Client: The target is the KH-like domain of the GTPase Der from Hahella chejuensis.

Target sequence: AKWSTNQLTTLLEDAVSQHQPPMVNGRRIKLRYAHQGGSNPPLIIVHGNQTDALPNSYKRYLENTFRKVLKVVGTPIRFEFRSGE

Starting nanobody sequence: QVQLQESGGGLVQPGGSLRLSCAASGFDIGLASTSWVRQAPGEGREWVSGIRVTGNSIDYADSVKGRFTIARDNVKNTLYLLMDSLKSDDTAVYYCAKLRYIGGRWILEGPDSWGQGTQVTVSS

Computed backbone of the complex, before any changes:
């Protein structure tokens, strides 16, 4: 399956609007966009600032939201969270 | 090519009901956030209702809560607006739109796509 950057970023924006990333050390973690980085298995890459400070529970929230919407529950799909532009 | 085509408008008496449909093509409605937006003569566009890409988040304008129901059929790639208890104030052209939801609000400025609209007229 292939998903466009627009589709993945729209999904990210909605997911963040439902449940914002936490503040860490007085600074909000910002997630800016997502795209597909590979296809066997699919790799979804989420870009933002200070993504290595995201709690595992928040990463799981994002991953579960993506799997549900993309209709890939039970299918291998990988996620990476990258900082910097 | 992304297209949205509304249908189901018409003339109805106050208290009546209508079902609007919006057939989407060129994109998967289940991977988009979509809304109904209406425009009465001489007025700006008014957001009516939206369903976000996650599917569990449905919003209604206060003016239509309890009377209108938005629904999405991902198999038919179609968005619906079920309108009950219609009032003269509901008279407008109704548009289906592919909109973004950012920072807790629906973004009406520069939508990705709009339909051509369907006229709803409520008169006695």
């Amino acid at each position: 399956a292939k998903w466009s950057t627009n589709q993945l970023t729209t999904l990210l924006e909605d997911a963040v609007s439902q449940h914002q990333p936490p503040m860490v050390n007085g600074r909000r973690i910002k997630l800016r966009y997502a795209h597909q980085g590979g296809s066997n298995p699919p790799l979804i890459i989420v870009h933002g600032n200070q993504t290595d400070a995201l709690p595992n529970s928040y990463k799981r929230y994002l991953e579960n939201t993506f799997r549900k919407v993309l209709k890939v529950v039970g299918t291998p799909i990988r996620f990476e969270f990258r900082s910097g532009e | 090519q992304v297209q949205l085509q509304e249908s189901g408008g018409g003339l109805v008496q106050p208290g009546g009901s209508l079902r609007l449909s919006c057939a989407a093509s060129g994109f998967d409605i289940g991977l988009a956030s979509t809304s109904w937006v209406r425009q009465a003569p001489g007025e700006g566009r008014e957001w009516v209702s939206g369903i976000r890409v996650t599917g569990n988040s449905i919003d209604y304008a206060d003016s239509v809560k309890g009377r209108f129901t938005i629904a999405r059929d991902n198999v038919k790639n179609t968005l619906y607006l079920l309108m009950d208890s219609l009032k003269s104030d509901d008279t407008a052209v109704y548009y289906c739109a592919k909109l973004r939801y950012i920072g807790g609000r629906w973004i009406l400025e520069g939508p990705d796509s709009w339909g051509q609209g369907t006229q709803v007229t409520v008169s006695s």

Consultant: Every structure and effect discussed here is a prediction from a structural model, plausible but unverified by experiment.

Client: Numbering sequentially along each chain, what do the binder swaps R52D and Y101E do?

Consultant: The variant ranks far lower than the start, our incumbent. R52 in CDR2 forms a salt bridge with target D14, and Y101 in CDR3 rests against target S17. The variant has no reliable pose, plausibly because target E13 and D14 repel the new carboxylates.

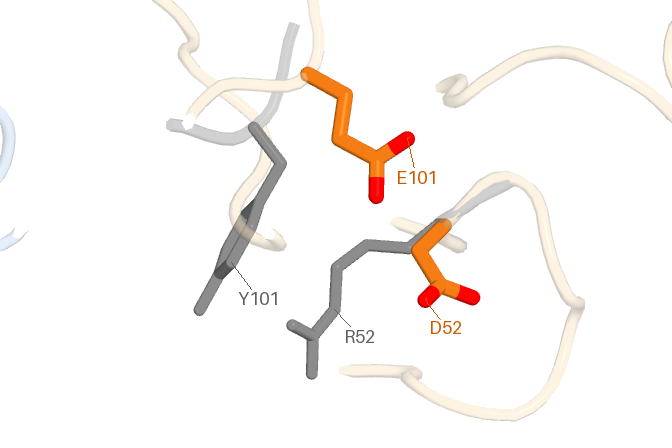
R52D and Y101E, old binder overlaid on the new pose, with old side chains gray, new ones orange and no target residue (otherwise blue) near enough to draw. The close-ups each come from a single predicted structure, whose polar contacts are dashed; a bond that most other predictions lack is treated as absent in the text.

Client: What about R52G with V53I?

Consultant: The pair is predicted to be harmless, but no improvement, so the incumbent stays. Glycine gives up the salt bridge, while I53 keeps valine's contacts with target T10, L11 and D14 and reaches V69. Binder S57 gains hydrogen bonds as binder R100 loses its salt bridge to target E13, so gains may offset losses.

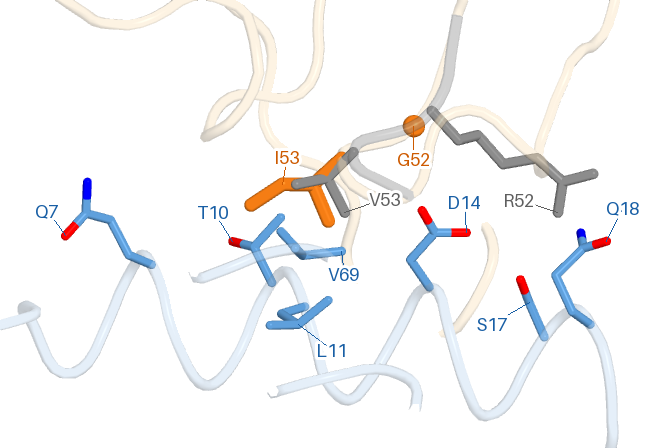
R52G and V53I with target T10, L11, D14 and V69.

Client: And T54Y with D112A?

Consultant: They are expected to reduce affinity. T54 in CDR2 hydrogen-bonds to target D14 and Q18 and touches V69, whereas D112 in CDR3 has no lasting contact. No dependable pose emerges, perhaps because tyrosine is too large for threonine's place.

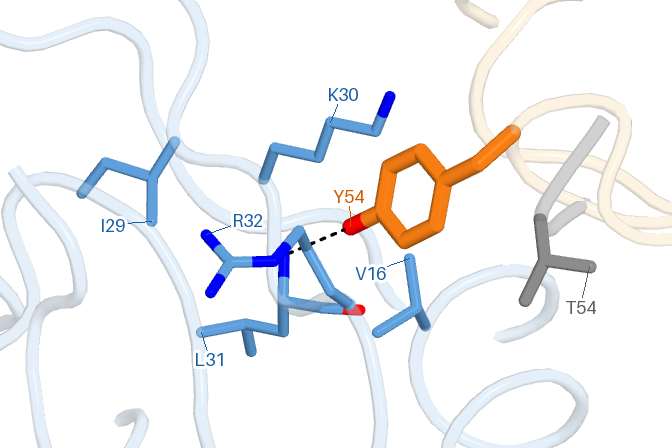
T54Y, old binder overlaid on the new pose, with target V16, I29, K30 and R32.

Client: How do S33A and P111I fare?

Consultant: This variant ranks lower. S33 in CDR1 only grazes target T10, and P111 in CDR3 makes no consistent contact, so the contacts don't explain why the pose becomes uncertain.

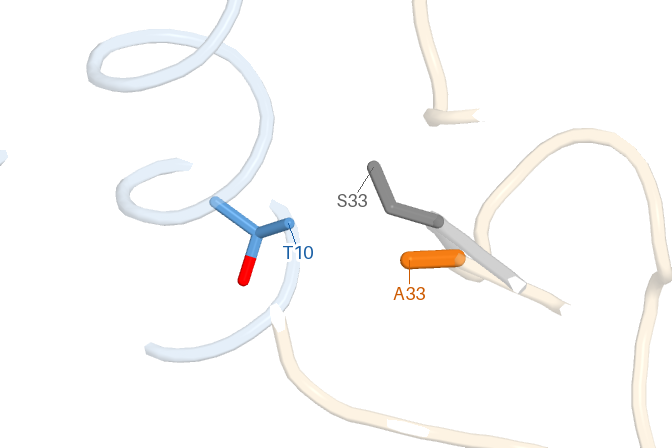
S33A with target T10.

Client: What if T54Y comes with I102A?

Consultant: By the model, that variant is far less likely to bind, and its placement is unclear. Besides replacing threonine's hydrogen-bonding side chain, it shortens CDR3's I102, which lies against target E13. Disturbing both loops may compound the damage.

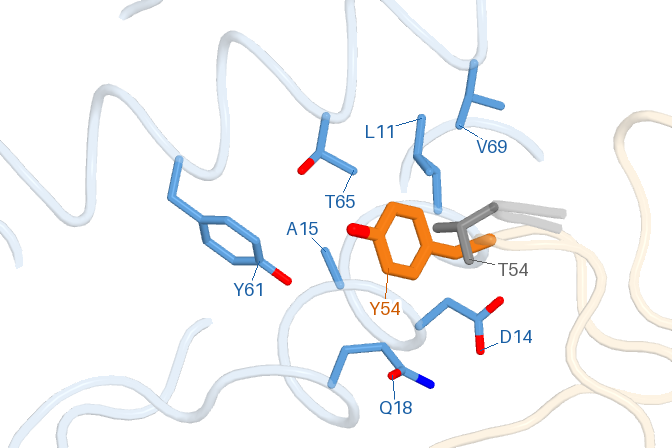
T54Y with target L11, D14, Q18 and V69.

Client: And Y101S with I102N?

Consultant: The pair is predicted to be harmful. These bulky CDR3 residues cover target S17 and E13, respectively. Their polar replacements yield no convincing pose, probably because they offer less packing surface to the target helix.

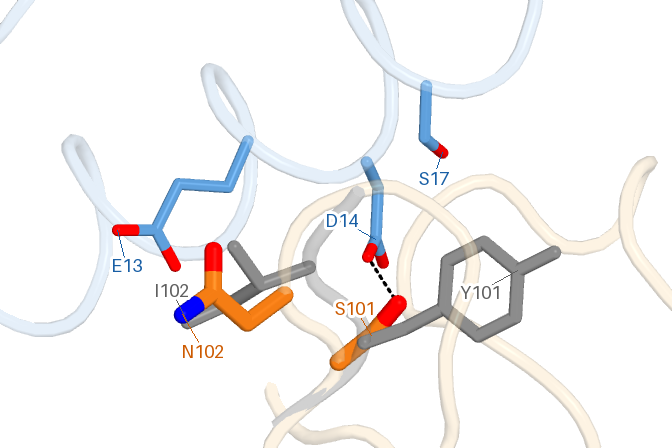
Y101S and I102N with target E13, D14 and S17.

Client: What happens with V53S and N56E?

Consultant: The variant ranks far lower and has no settled pose. Serine removes the nonpolar surface that V53 presents to target T10 and L11. N56, also in CDR2, has no regular partner, but glutamate brings negative charge toward an acidic site. Either could contribute.

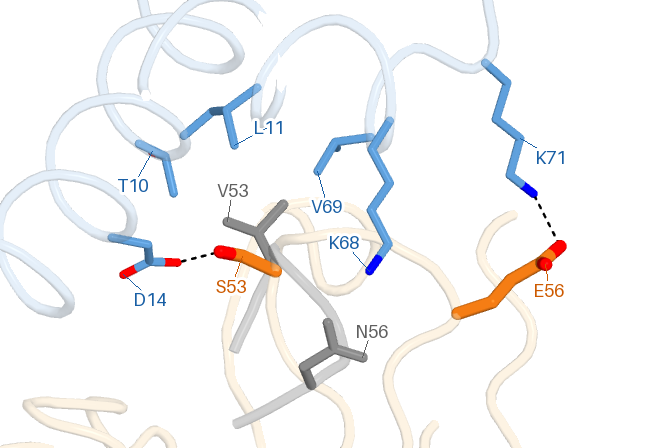
V53S and N56E with target T10, L11, D14 and K68.

Client: How about V53K with R100H?

Consultant: They are expected to reduce affinity sharply. Lysine puts a long, charged chain where valine meets target L11, and mostly neutral histidine is a poor substitute in R100's salt bridge with target E13. Both might explain why no clear pose remains.

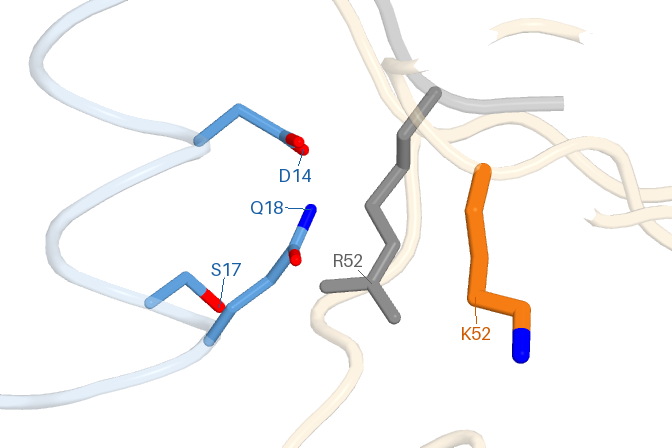
R52K with target D14, S17 and Q18.

Client: Taking it separately from that pair, what does R52K with D112N do?

Consultant: It ranks lower, without a trustworthy pose. Lysine keeps the charge that R52 offers target D14 but changes its geometry, while binder D112 has no stable target contact and might instead support CDR3. Their effects cannot be separated.

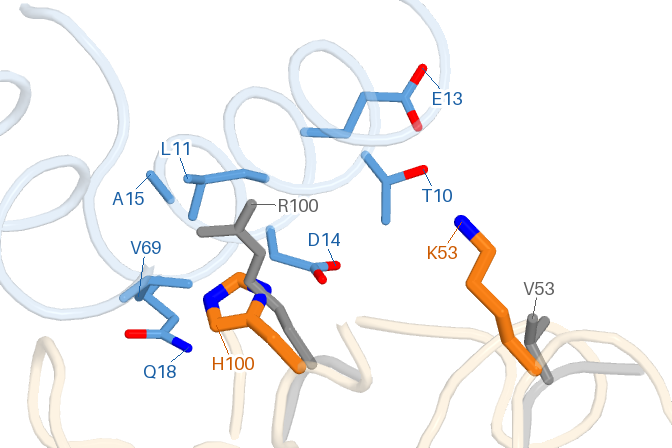
V53K and R100H, old binder overlaid on the new pose, with target T10, L11, E13 and D14.

Client: What about R52S with N56I?

Consultant: This variant ranks far higher and becomes the incumbent, carrying both swaps forward. S52 hydrogen-bonds to target D14 in place of the salt bridge, I56 settles against target Q18, and the backbone of binder G104 gains a hydrogen bond to target S17. A compact hydroxyl and added nonpolar packing may let the loops fit the helix more closely.

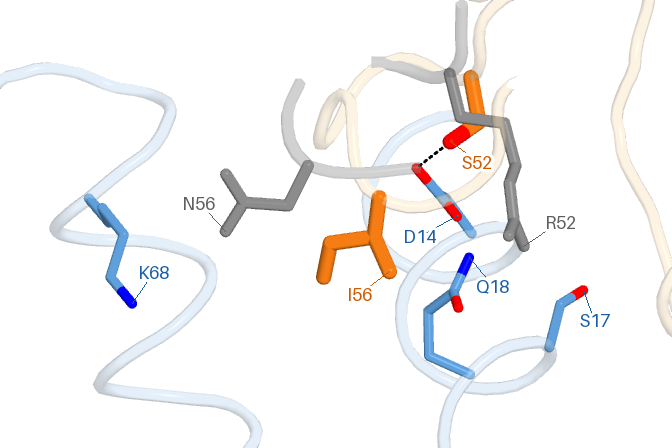
R52S and N56I with target D14, S17, Q18 and K68.

Client: And D28T with I56N?

Consultant: It probably ranks lower, so neither swap is kept. Position 28 in CDR1 has no persistent contact either way, and N56 still touches target Q18. Isoleucine may simply pack there better.

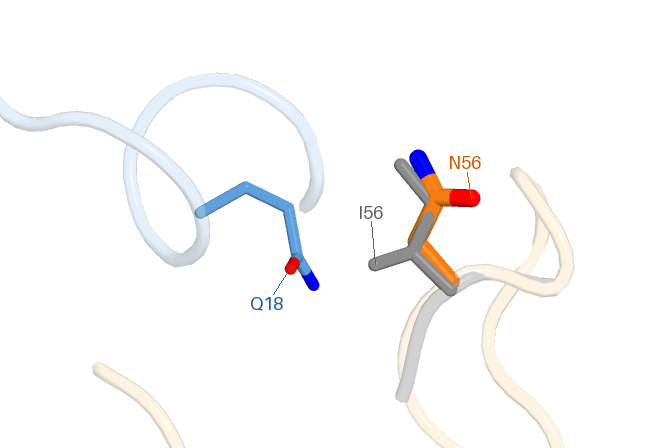
I56N with target Q18.

Client: What does L31Y do alone?

Consultant: It is predicted to be very harmful. L31 in CDR1 nestles against target Q7 and V69. With tyrosine the binder cannot be placed reliably, suggesting that this spot has no room for a long ring with a polar tip.

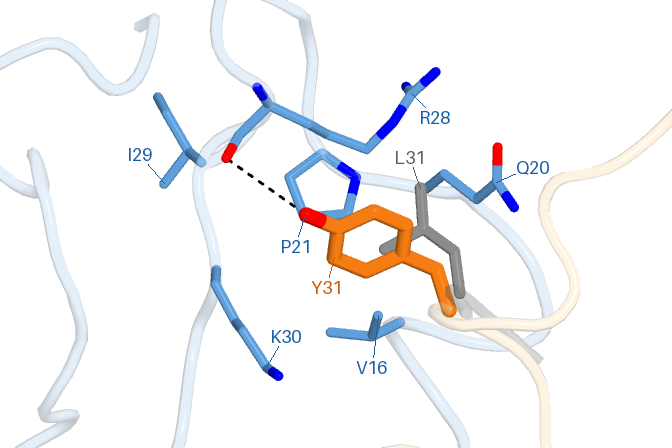
L31Y, old binder overlaid on the new pose, with target V16, Q20, P21 and R28.

Client: How do S57Y and K98Q fare?

Consultant: They make binding far less likely, by the model. In the incumbent, S57 in CDR2 hydrogen-bonds to target Q18, and K98 in CDR3 to target N6. The variant lacks a defined pose, which could reflect lost bonds or crowding by tyrosine.

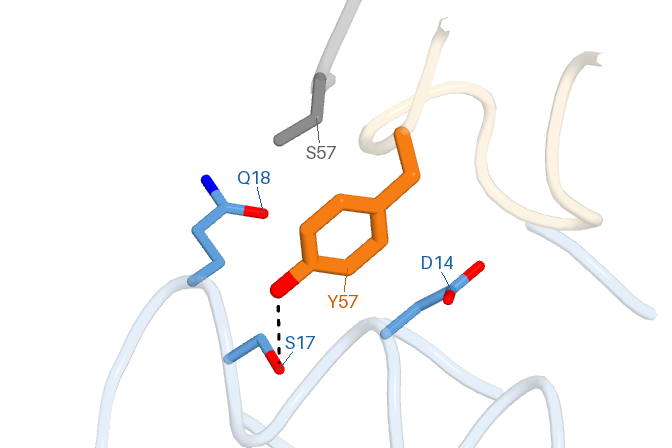
S57Y with target D14, S17 and Q18.

Client: And Y101F?

Consultant: It is predicted to be slightly helpful and joins the incumbent. Phenylalanine lies against target D14 and S17 just as tyrosine does, so the ring appears to matter more than the hydroxyl. The contacts don't explain the small gain.

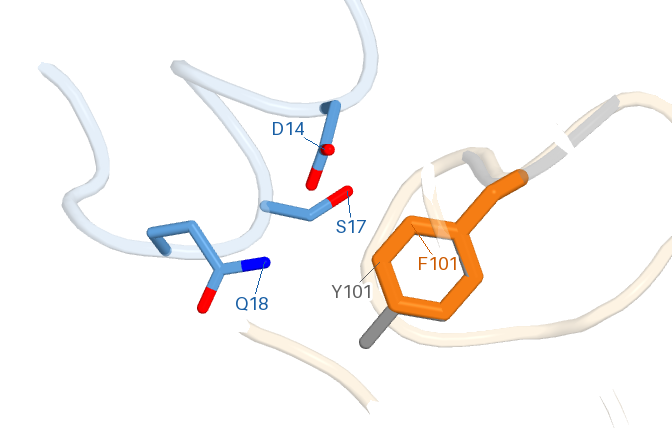
Y101F with target D14, S17 and Q18.

Client: What about I56L with F101Y?

Consultant: The variant ranks slightly higher and takes over as incumbent. L56 still meets target Q18, and the restored tyrosine covers target D14 and S17. Only position 56 now differs from the earlier S52, I56 design, so leucine's shape may suit that contact a little better.

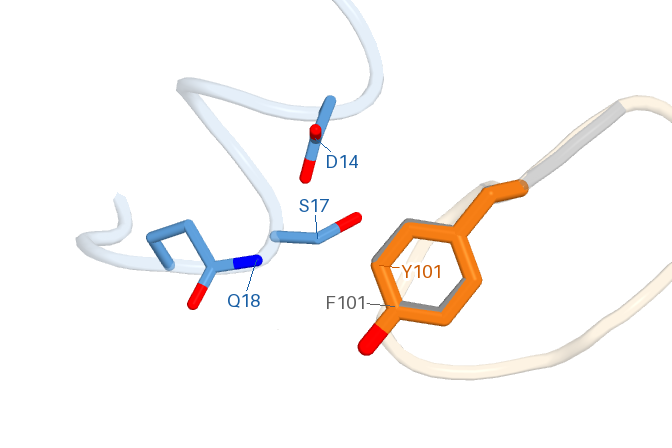
F101Y with target D14, S17 and Q18.

Client: What does S33N do?

Consultant: It ranks about level and is not adopted. Serine brushes target T10, and asparagine also brushes D14. Elsewhere, binder L31 loses contact with target Q7, and binder T54 with target V69, apparently at little net cost.

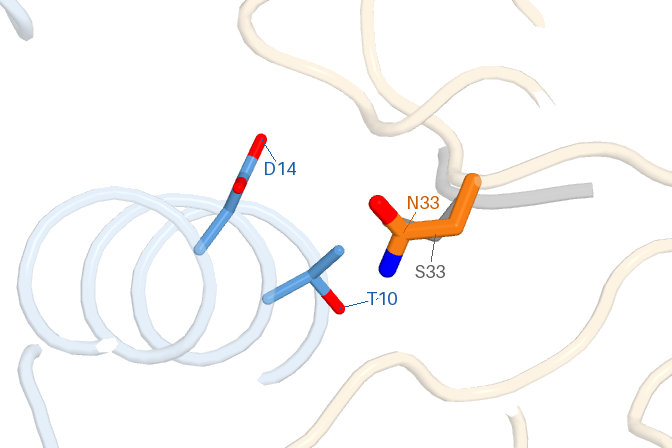
S33N with target T10 and D14.

Client: And V53S with G104N?

Consultant: The pair is expected to reduce affinity. S53 hydrogen-bonds to target D14 and the backbone of T10, but loses valine's packing on those residues and L11. N104 keeps the backbone bond to target S17 and adds contacts there, while binder L31 reaches target L11 and L70. The additions may not repay the lost packing, since polar groups must shed water to form their bonds.

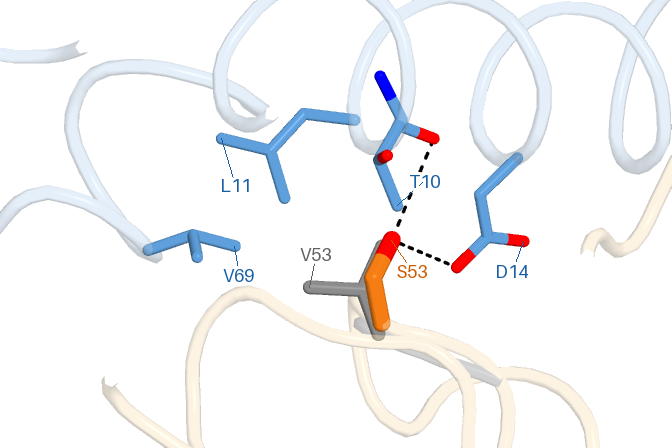
V53S with target T10, L11, D14 and V69.

Client: How about V53L with Y101F?

Consultant: That variant ranks far lower, with no credible pose. Y101F alone is slightly favorable in the I56 background, so suspicion falls on V53L. Leucine branches farther from the backbone than valine or isoleucine and may fit poorly against target T10, L11 and D14.

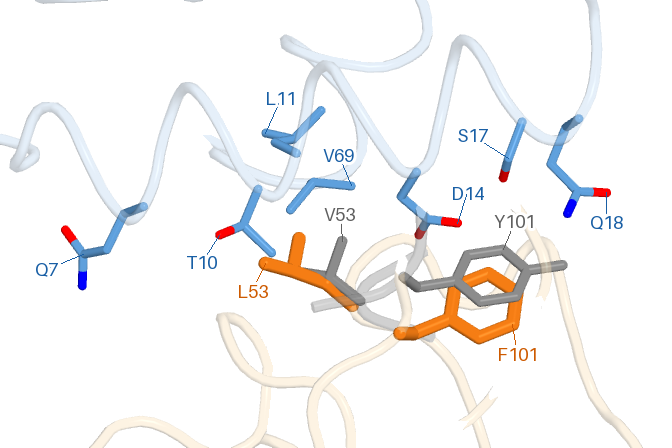
V53L and Y101F with target T10, L11, D14 and S17.

Client: Which design is best overall?

Consultant: The incumbent, whose net swaps are R52S and N56L. It ranks far higher than the start, and its interface is confidently predicted.

Final sequence: QVQLQESGGGLVQPGGSLRLSCAASGFDIGLASTSWVRQAPGEGREWVSGISVTGLSIDYADSVKGRFTIARDNVKNTLYLLMDSLKSDDTAVYYCAKLRYIGGRWILEGPDSWGQGTQVTVSS

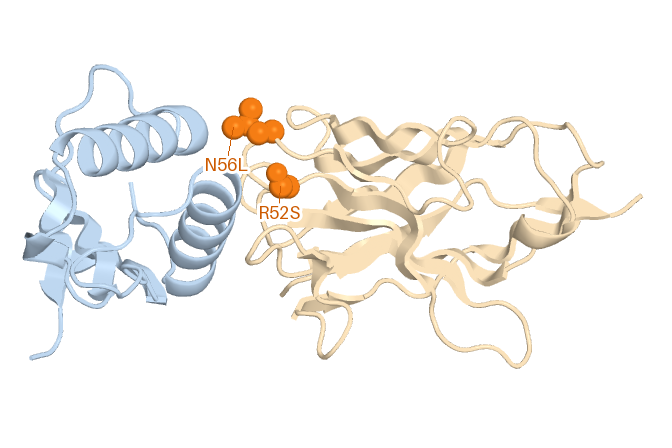
The final complex, target pale blue and binder pale orange, with the R52S and N56L side chains as orange spheres.

Client: What does this target want from a binder?

Consultant: The predictions favor a close fit along the target helix from Q7 to Q18, extending to V69. In the binder's CDR2, that means small hydroxyl side chains at 52 and 54 for target D14, and at 57 for target Q18. Position 53 suits a beta-branched nonpolar residue against target T10 and L11, and 56 an aliphatic one against target Q18.

In CDR3, they favor R100 and I102 against target E13, an aromatic ring at 101, and glycines at 103 and 104 offering backbone bonds to target S17. CDR1 does better with leucine than tyrosine at 31.

They disfavor new acidic residues near target E13 and D14, tyrosine at binder 54 or 57, and serine, lysine or leucine at binder 53. Most of these preferences come from paired swaps, so each position's share remains an inference.